Mutating a minibinder against a serine aminopeptidase S33 domain protein

Target, a serine aminopeptidase S33 domain-containing protein from Chitinibacteraceae: MTEPRKAATFEPLWIAGPAGQLECLKLESALPVARGIALIAHPNPLEGGSFTNKIVHTLAKTLSRLGYHCYCPNLRGVGNSEGEHSRGEHEPDDMAAVLAHARAAHPEAPRLTLAGFSFGTLVQSRLRQRLADDEVEGLILVGPAVSRYDFPAVPADTLVIHGEEDEVVSLQAVLDWARPQQLPVIVVPGVGHFFHGRLTQLATMVEQQWRLRG

Starting binder, 91 residues: MSSSEEEKRRQYEKVMEKMKEIREKRGSSLDEILERFLKALEEALKEPGGEKVVEKEYLDVFNSSDDDDDEYDDLSDLFDEEMVLLSFLRQ

Folding the sequences together gives this model.
């Protein structure tokens, strides 16, 4: 018998990482029986990115509604997190530490979704590359920073969402990266890198695609 | 006058213009929230490291406003502009 859950709120916590303590926001699953955990990576901290980013929060709220306990760490050197920003070299190790923490906290919630925005897409793609296929349910990349970093190939069922008018990472660069992999890309016409005015549309697309994974 | 002080002044004006735009777009429904944000910004500008005051107000609003992503979008954009302004204190 499940009791009605109280509305979930973002709660701060600390997670030990390889470069020191990581400041993290956690949003518990909105469903009484959680389906999994989700790790969500923030955009470039040199341009103001952190776990307070609006796309990070939108992804977390959406995945929480779908039954995921969501973890949004500030990666090394961001906010109150220890260490120094490493431009994607070591941030996947930080996320791996968050994963270990989340699995220990939620052994009954076996599904894993990795999500990221901009710089965060690199972190999660590199972490995904280290994990076995049966460990990860899916990967969500919003605005993948493929023209700024050397991205690995990603699984064919990766959800890629990109704004047509993105001035930070051109749509053409994303398509060039996706083409050899035969990777579909969802293009949102008329929107830029930060999805201004389109966060509800972003949430709806993620929700619809993730419901189909059942 | 130093270019850093001119950039800080320009950014402050940009923040205030963004607040005005939100009021025009949303009417008075956000007036209390915007007043809280302005007070937090004014406190944060008094010393380096004051961005935590603004971050706390933003998180408090986010946790209390589950139902309106468009409202959150506007407030998050304002937050971003405030963080740029506060970054000038770390020089």
């Amino acid at each position: 018998m499940t009791e009605p859950r109280k509305a979930a709120t973002f709660e701060p916590l600390w997670i030990a990482g390889p470069a020191g303590q990581l400041e993290c926001l956690k949003l518990e699953s909105a469903l009484p029986v959680a389906r999994g955990i989700a790790l969500i990576a923030h955009p470039n901290p040199l341009e103001g990115g952190s776990f307070t980013n609006k796309i990070v929060h939108t992804l977390a709220k959406t995945l929480s509604r779908l039954g995921y306990h969501c973890y949004c760490p500030n990666l090394r050197g961001v906010g109150n997190s220890e260490g120094e920003h490493s431009r994607g070299e070591h941030e996947p190790d930080d996320m791996a530490a968050v994963l270990a923490h989340a699995r220990a906290a939620h052994p009954e919630a076996p599904r894993l979704t990795l999500a990221g925005f901009s710089f965060g897409t690199l972190v999660q793609s590199r972490l995904r590359q280290r994990l076995a296929d049966d460990e990860v349910e899916g990967l969500i990349l919003v605005g993948p920073a493929v023209s700024r970093y050397d991205f690995p190939a990603v699984p064919a069922d990766t959800l890629v969402i990109h704004g047509e008018e993105d001035e930070v990472v051109s749509l053409q660069a994303v398509l060039d990266w996706a083409r050899p992999q035969q990777l579909p890309v969802i293009v949102v016409p008329g929107v830029g890198h930060f999805f201004h005015g389109r966060l509800t549309q972003l949430a709806t697309m993620v929700e619809q695609q993730w419901r189909l994974r059942g | 006058m130093s270019s850093s002080e001119e950039e800080k002044r320009r950014q402050y004006e940009k923040v205030m213009e963004k607040m005005k735009e939100i009021r025009e777009k949303r009417g008075s429904s956000l007036d209390e929230i915007l007043e809280r944000f302005l007070k937090a910004l004014e406190e944060a500008l008094k010393e380096p490291g004051g961005e935590k005051v603004v971050e706390k107000e933003y998180l408090d609003v986010f946790n209390s406003s589950d139902d309106d992503d468009d409202e959150y979008d506007d407030l998050s954009d304002l937050f971003d502009e405030e963080m740029v302004l506060l970054s000038f204190l770390r020089q």

The target site comprised K54, H57, K61, R65, L199 and T200 in helices, E23 and L25 in strands, and T9, F10, F51, T52, N80 and H196 to R198 in loops. All structures and binding outcomes here were computed, and none was measured in an assay.

The first design made E55->K in binder helix 3. The starting binder had no reliable pose, so the glutamate's contacts were unknown. The mutation was predicted to impair binding and was dropped. With the pose still unresolved, contacts offered no explanation.

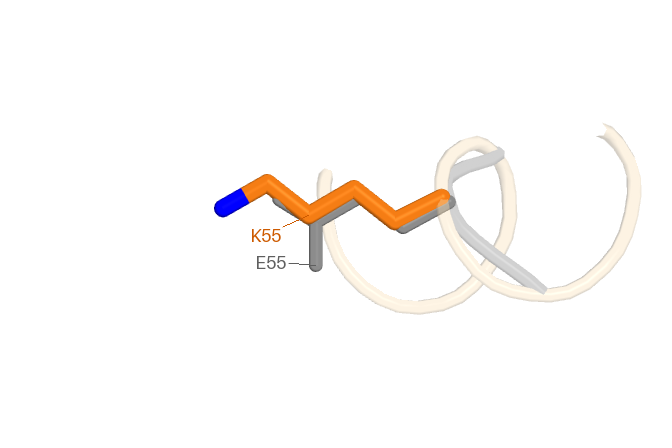
E55->K, with the old binder overlaid on the new pose, the old side chain gray, the new one orange, and no target residue (otherwise blue) near enough to draw. The close-ups each come from a single predicted structure, whose polar contacts are dashed; the text follows the consensus of the predictions, so the two can differ.

Again from the start, F62->M in helix 3, S65->I in the following loop and F79->Y in helix 4 replaced residues with no assignable contacts. Predicted affinity increased, making this the running best. A pose emerged in which binder Y79 lay against target T52 and hydrogen-bonded to it, M62 grazed target K61, and I65 made no lasting contact. The added hydroxyl may have helped, but no mutation was isolated.

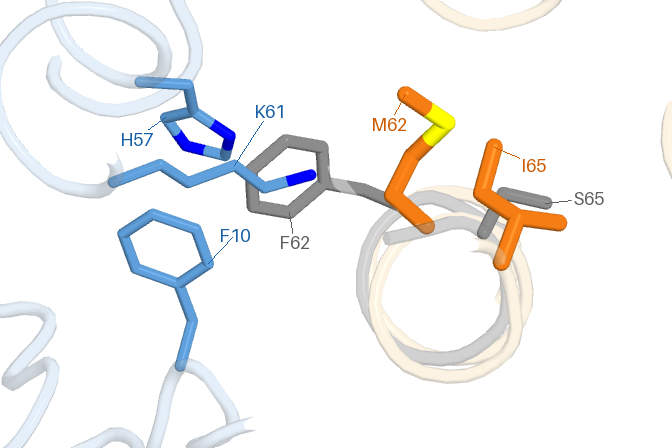
F62->M and S65->I with target F10, H57 and K61.

Next came E55->H, N63->A and D73->I. Binder E55 had rested on target F51 and T52, near the likewise negative E23. N63 had touched target T9 and hydrogen-bonded to the F10 backbone, while D73 had paired with target K54, touched L199 and hydrogen-bonded to the G197 backbone. The set was predicted to be very harmful and was discarded. No dependable pose remained, plausibly because alanine and isoleucine side chains cannot make those polar bonds.

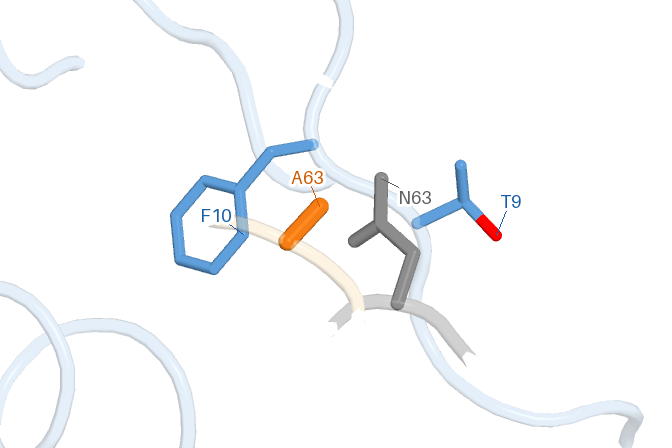
N63->A with target T9 and F10.

Another design combined K52->H, Y72->Q and Y79->L. Binder K52 had formed a salt bridge with target E23, Y72 had leaned on target L199, and Y79 had bonded to target T52. Predicted affinity barely moved, so the running best stood. Binder H52 made no stable contact, but Q72 and L79 still touched their partners, and D69 and D73 gained packing on target L199 and H196, respectively. Those gains may have offset the lost polar bonds.

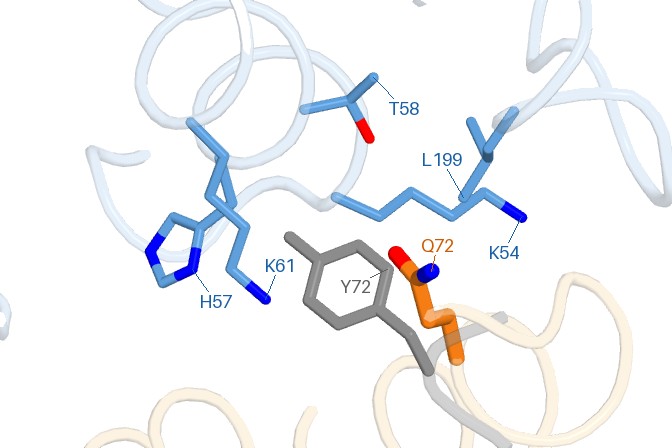
Y72->Q with target K54, H57, T58, K61 and L199.

E55->K was then tried alone on the running best, where the glutamate lay on target F51 and T52, close to E23. It was expected to reduce affinity and was not kept. The pose became uncertain, so although a lysine near E23 looks attractive, no contact could explain the result.

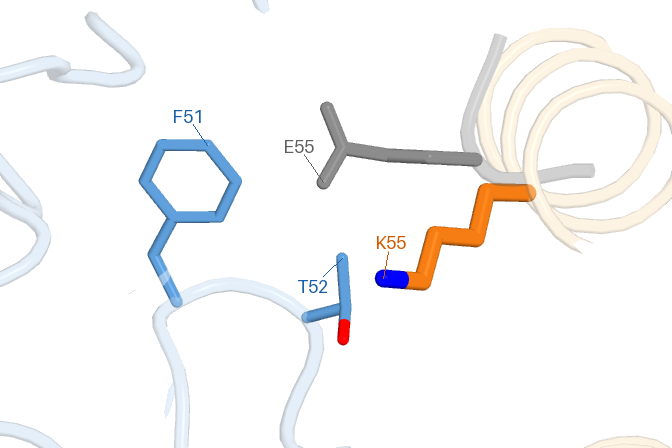
E55->K with target F51 and T52.

K52->H and Y79->L returned with D73->W, replacing the binder's partners for target E23, T52 and K54, respectively. Predicted affinity decreased sharply, and the design was rejected. No convincing pose survived. Since the first two mutations had been tolerated alongside Y72->Q, suspicion fell on tryptophan, which is bulky and cannot pair with target K54.

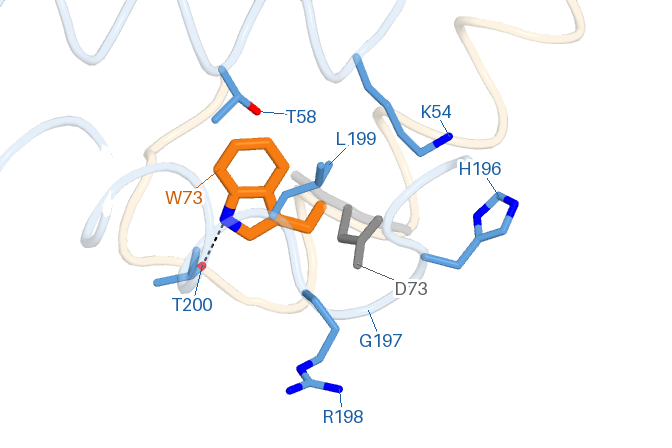
D73->W with target K54, T58 and H196 to T200.

E71->I altered a helix 4 residue with no persistent target contact. This was predicted to improve binding and became the running best. Binder I71 made no such contact either, but N63, D69 and D73 gained packing on target F10, L199 and H196, respectively. The effect was presumably indirect, perhaps through the seating of helix 4.

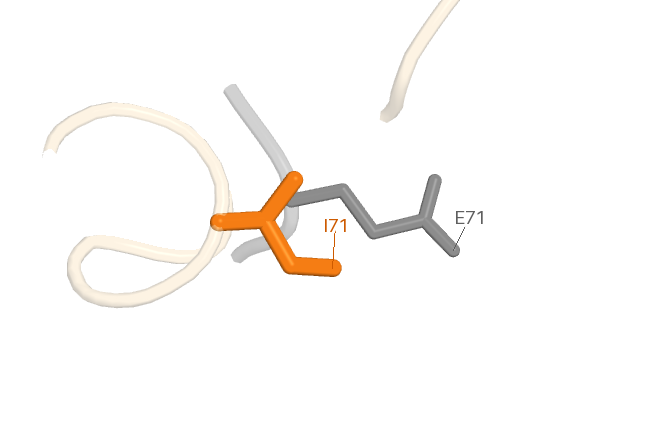
E71->I, with no target residue near enough to draw.

L59->I and Y72->I followed. Binder L59 had sat against target L25 and T52, and Y72 against target L199. The pair was expected to enhance affinity greatly and was carried forward. Both isoleucines kept those partners, while binder K52 reached target N80, Y58 met target T52, and N63 hydrogen-bonded to the target F10 backbone. Compact, branched side chains may have let the helices settle more snugly, though neither mutation could be credited alone.

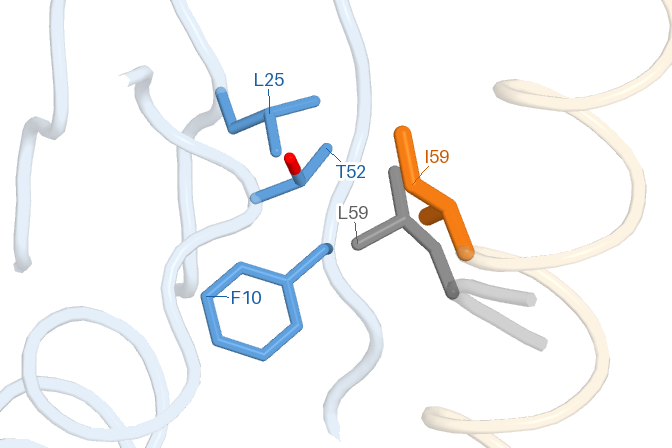
L59->I with target F10, L25 and T52.

I59->F put an aromatic ring where isoleucine had contacted target L25 and T52. It was predicted to impair binding severely and was dropped. The ring touched target F51 and T52 but not L25, and binder K52, E55 and Y58 lost packing on target N80, F51 and T52, respectively. Phenylalanine was probably too large, displacing its neighbors along helix 3.

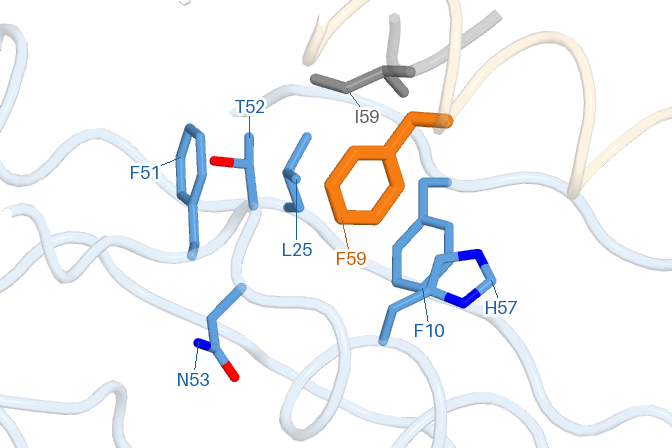
I59->F with target F10, L25, F51, T52, N53 and H57.

K52->N replaced the lysine that paired with target E23 and touched N80. The mutation was predicted to be harmless but was not adopted. Binder N52 hydrogen-bonded to target N80, which may have compensated for the missing salt bridge.

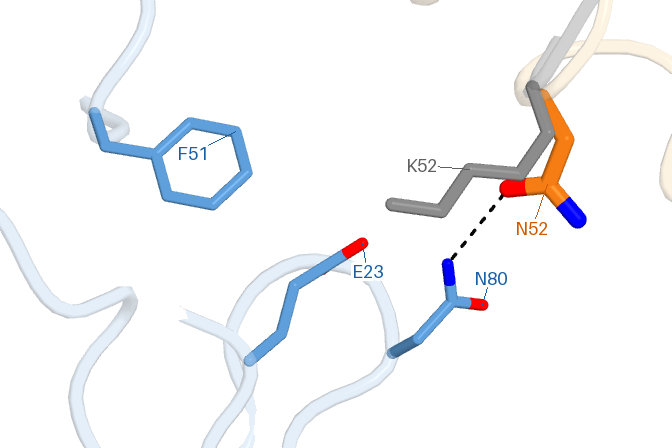
K52->N with target E23, F51 and N80.

In helix 2, A44->G changed a residue with no regular target contact. Predicted affinity was essentially unchanged, and alanine stayed. The glycine also made no contact, consistent with a position outside the interface.

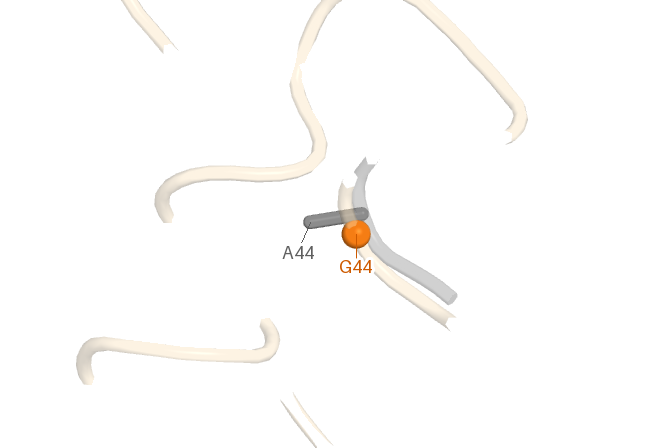
A44->G, with no target residue within drawing range.

K52->R, N63->L and D69->Y came together. Binder K52 had engaged target E23 and N80, and N63 target T9 and F10. D69, in helix 4, had nestled against target G197 to T200, hydrogen-bonding to the L199 and T200 backbone and the T200 side chain. The design was predicted to be harmful and was set aside. The pose shifted: R52 still paired with target E23, but L63 moved to target L25 and L27, Y69 spread toward target K61 and R65, and binder D67 lost its salt bridge to target K61. Tyrosine probably could not mimic a small carboxylate accepting backbone hydrogen bonds, though the blame may be shared.

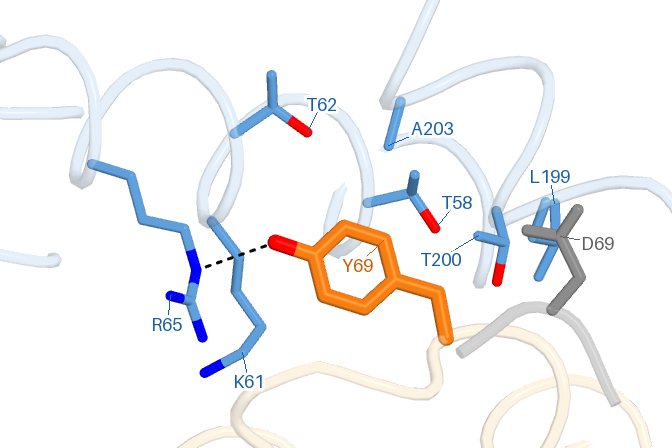
D69->Y, with the old binder overlaid on the new pose, among target T58, K61, T62, R65, L199, T200 and A203.

K52->N was next paired with E55->K. The old lysine had contacted target E23 and N80, and the glutamate target F51 and T52. Predicted affinity held about level, leaving the running best in place. Binder K55 took over the salt bridge to target E23 while keeping the glutamate's packing, and N52 hydrogen-bonded to target N80. Lysine at 55 thus seemed tolerable once the lysine at 52 was gone.

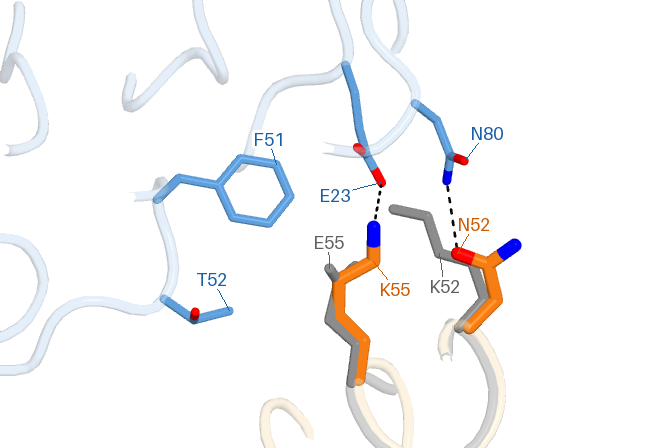
E55->K and K52->N with target E23, F51, T52 and N80.

Helix 4 then received D69->N, I72->L and S76->G, at residues that had contacted target G197 to T200, L199 and K54, respectively. These were expected to reduce affinity and were not retained. Binder N69 touched target L199 and T200 without the hydrogen bonds, L72 turned to target K61, and G76 hardly reached target K54. Binder D67 lost its pairing with target K61, and new bonds from binder D77 to target K54 and H196 apparently could not make up for these losses.

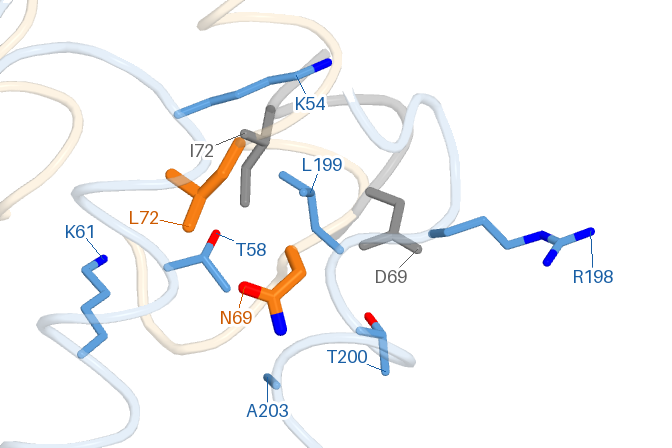
D69->N and I72->L with target K54, T58, K61, R198, L199, T200 and A203.

V15->A, at a helix 1 position with no steady contact, accompanied E55->K, whose glutamate had rested on target F51 and T52. Predicted affinity decreased, and both were dropped. Binder A15 remained out of contact. K55 paired with target E23 but gave up that packing, K52 lost target E23 and N80, and I59 lost target T52. The two lysines may have competed for one carboxylate, although V15->A was never tested alone.

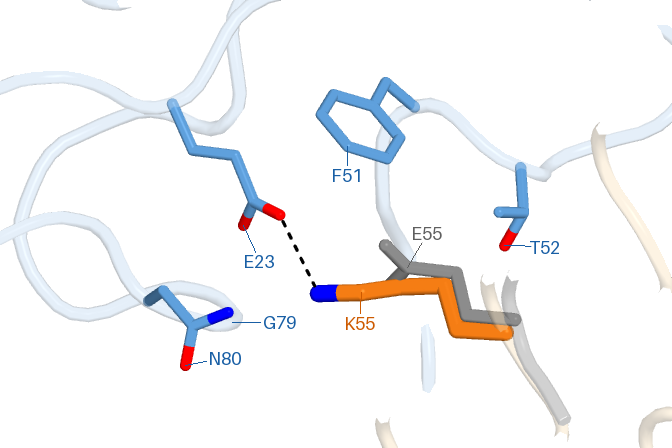
E55->K with target E23, F51, T52, G79 and N80.

V15->A and E55->K were also combined with E57->L in helix 3. Of the old residues, only E55 had consistently touched the target, at F51 and T52. This design was predicted to impair binding and was discarded. Binder K55 again took target E23 from K52, the same packing was lost, and L57 found no partner, suggesting that it did nothing to relieve the competition.

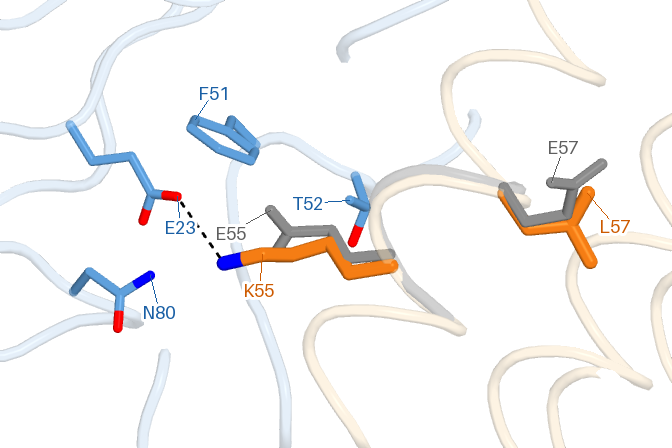
E55->K and E57->L with target E23, F51, T52 and N80.

The best design overall carried L59->I, F62->M, S65->I, E71->I, Y72->I and F79->Y. It had a confidently modelled interface and was predicted to bind far better than the start.

Final binder: MSSSEEEKRRQYEKVMEKMKEIREKRGSSLDEILERFLKALEEALKEPGGEKVVEKEYIDVMNSIDDDDDIIDDLSDLYDEEMVLLSFLRQ

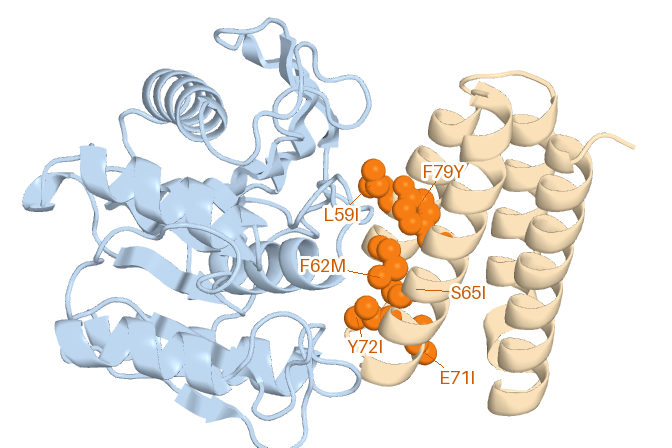
The final complex, with the target pale blue, the binder pale orange and side chains that differ from the start as orange spheres.

For this target, the predictions favor acidic binder residues around the basic patch and nearby backbone: D67 for target K61 and R65, D69 for target L199 and T200, and D73 for target K54, H196 and G197. They favor isoleucine at binder 59, against target L25 and T52, and at binder 72, against target L199, along with asparagine at 63 for the target F10 backbone. Binder Y58 and Y79 pack on target T52, and S76 on target K54, while isoleucine at 71 appears to help indirectly. Near target E23, one lysine seems enough, either at binder 52 or at 55 with asparagine at 52. The predictions argue against lysines at both positions, phenylalanine at 59, and combinations that remove N63, D69 or D73.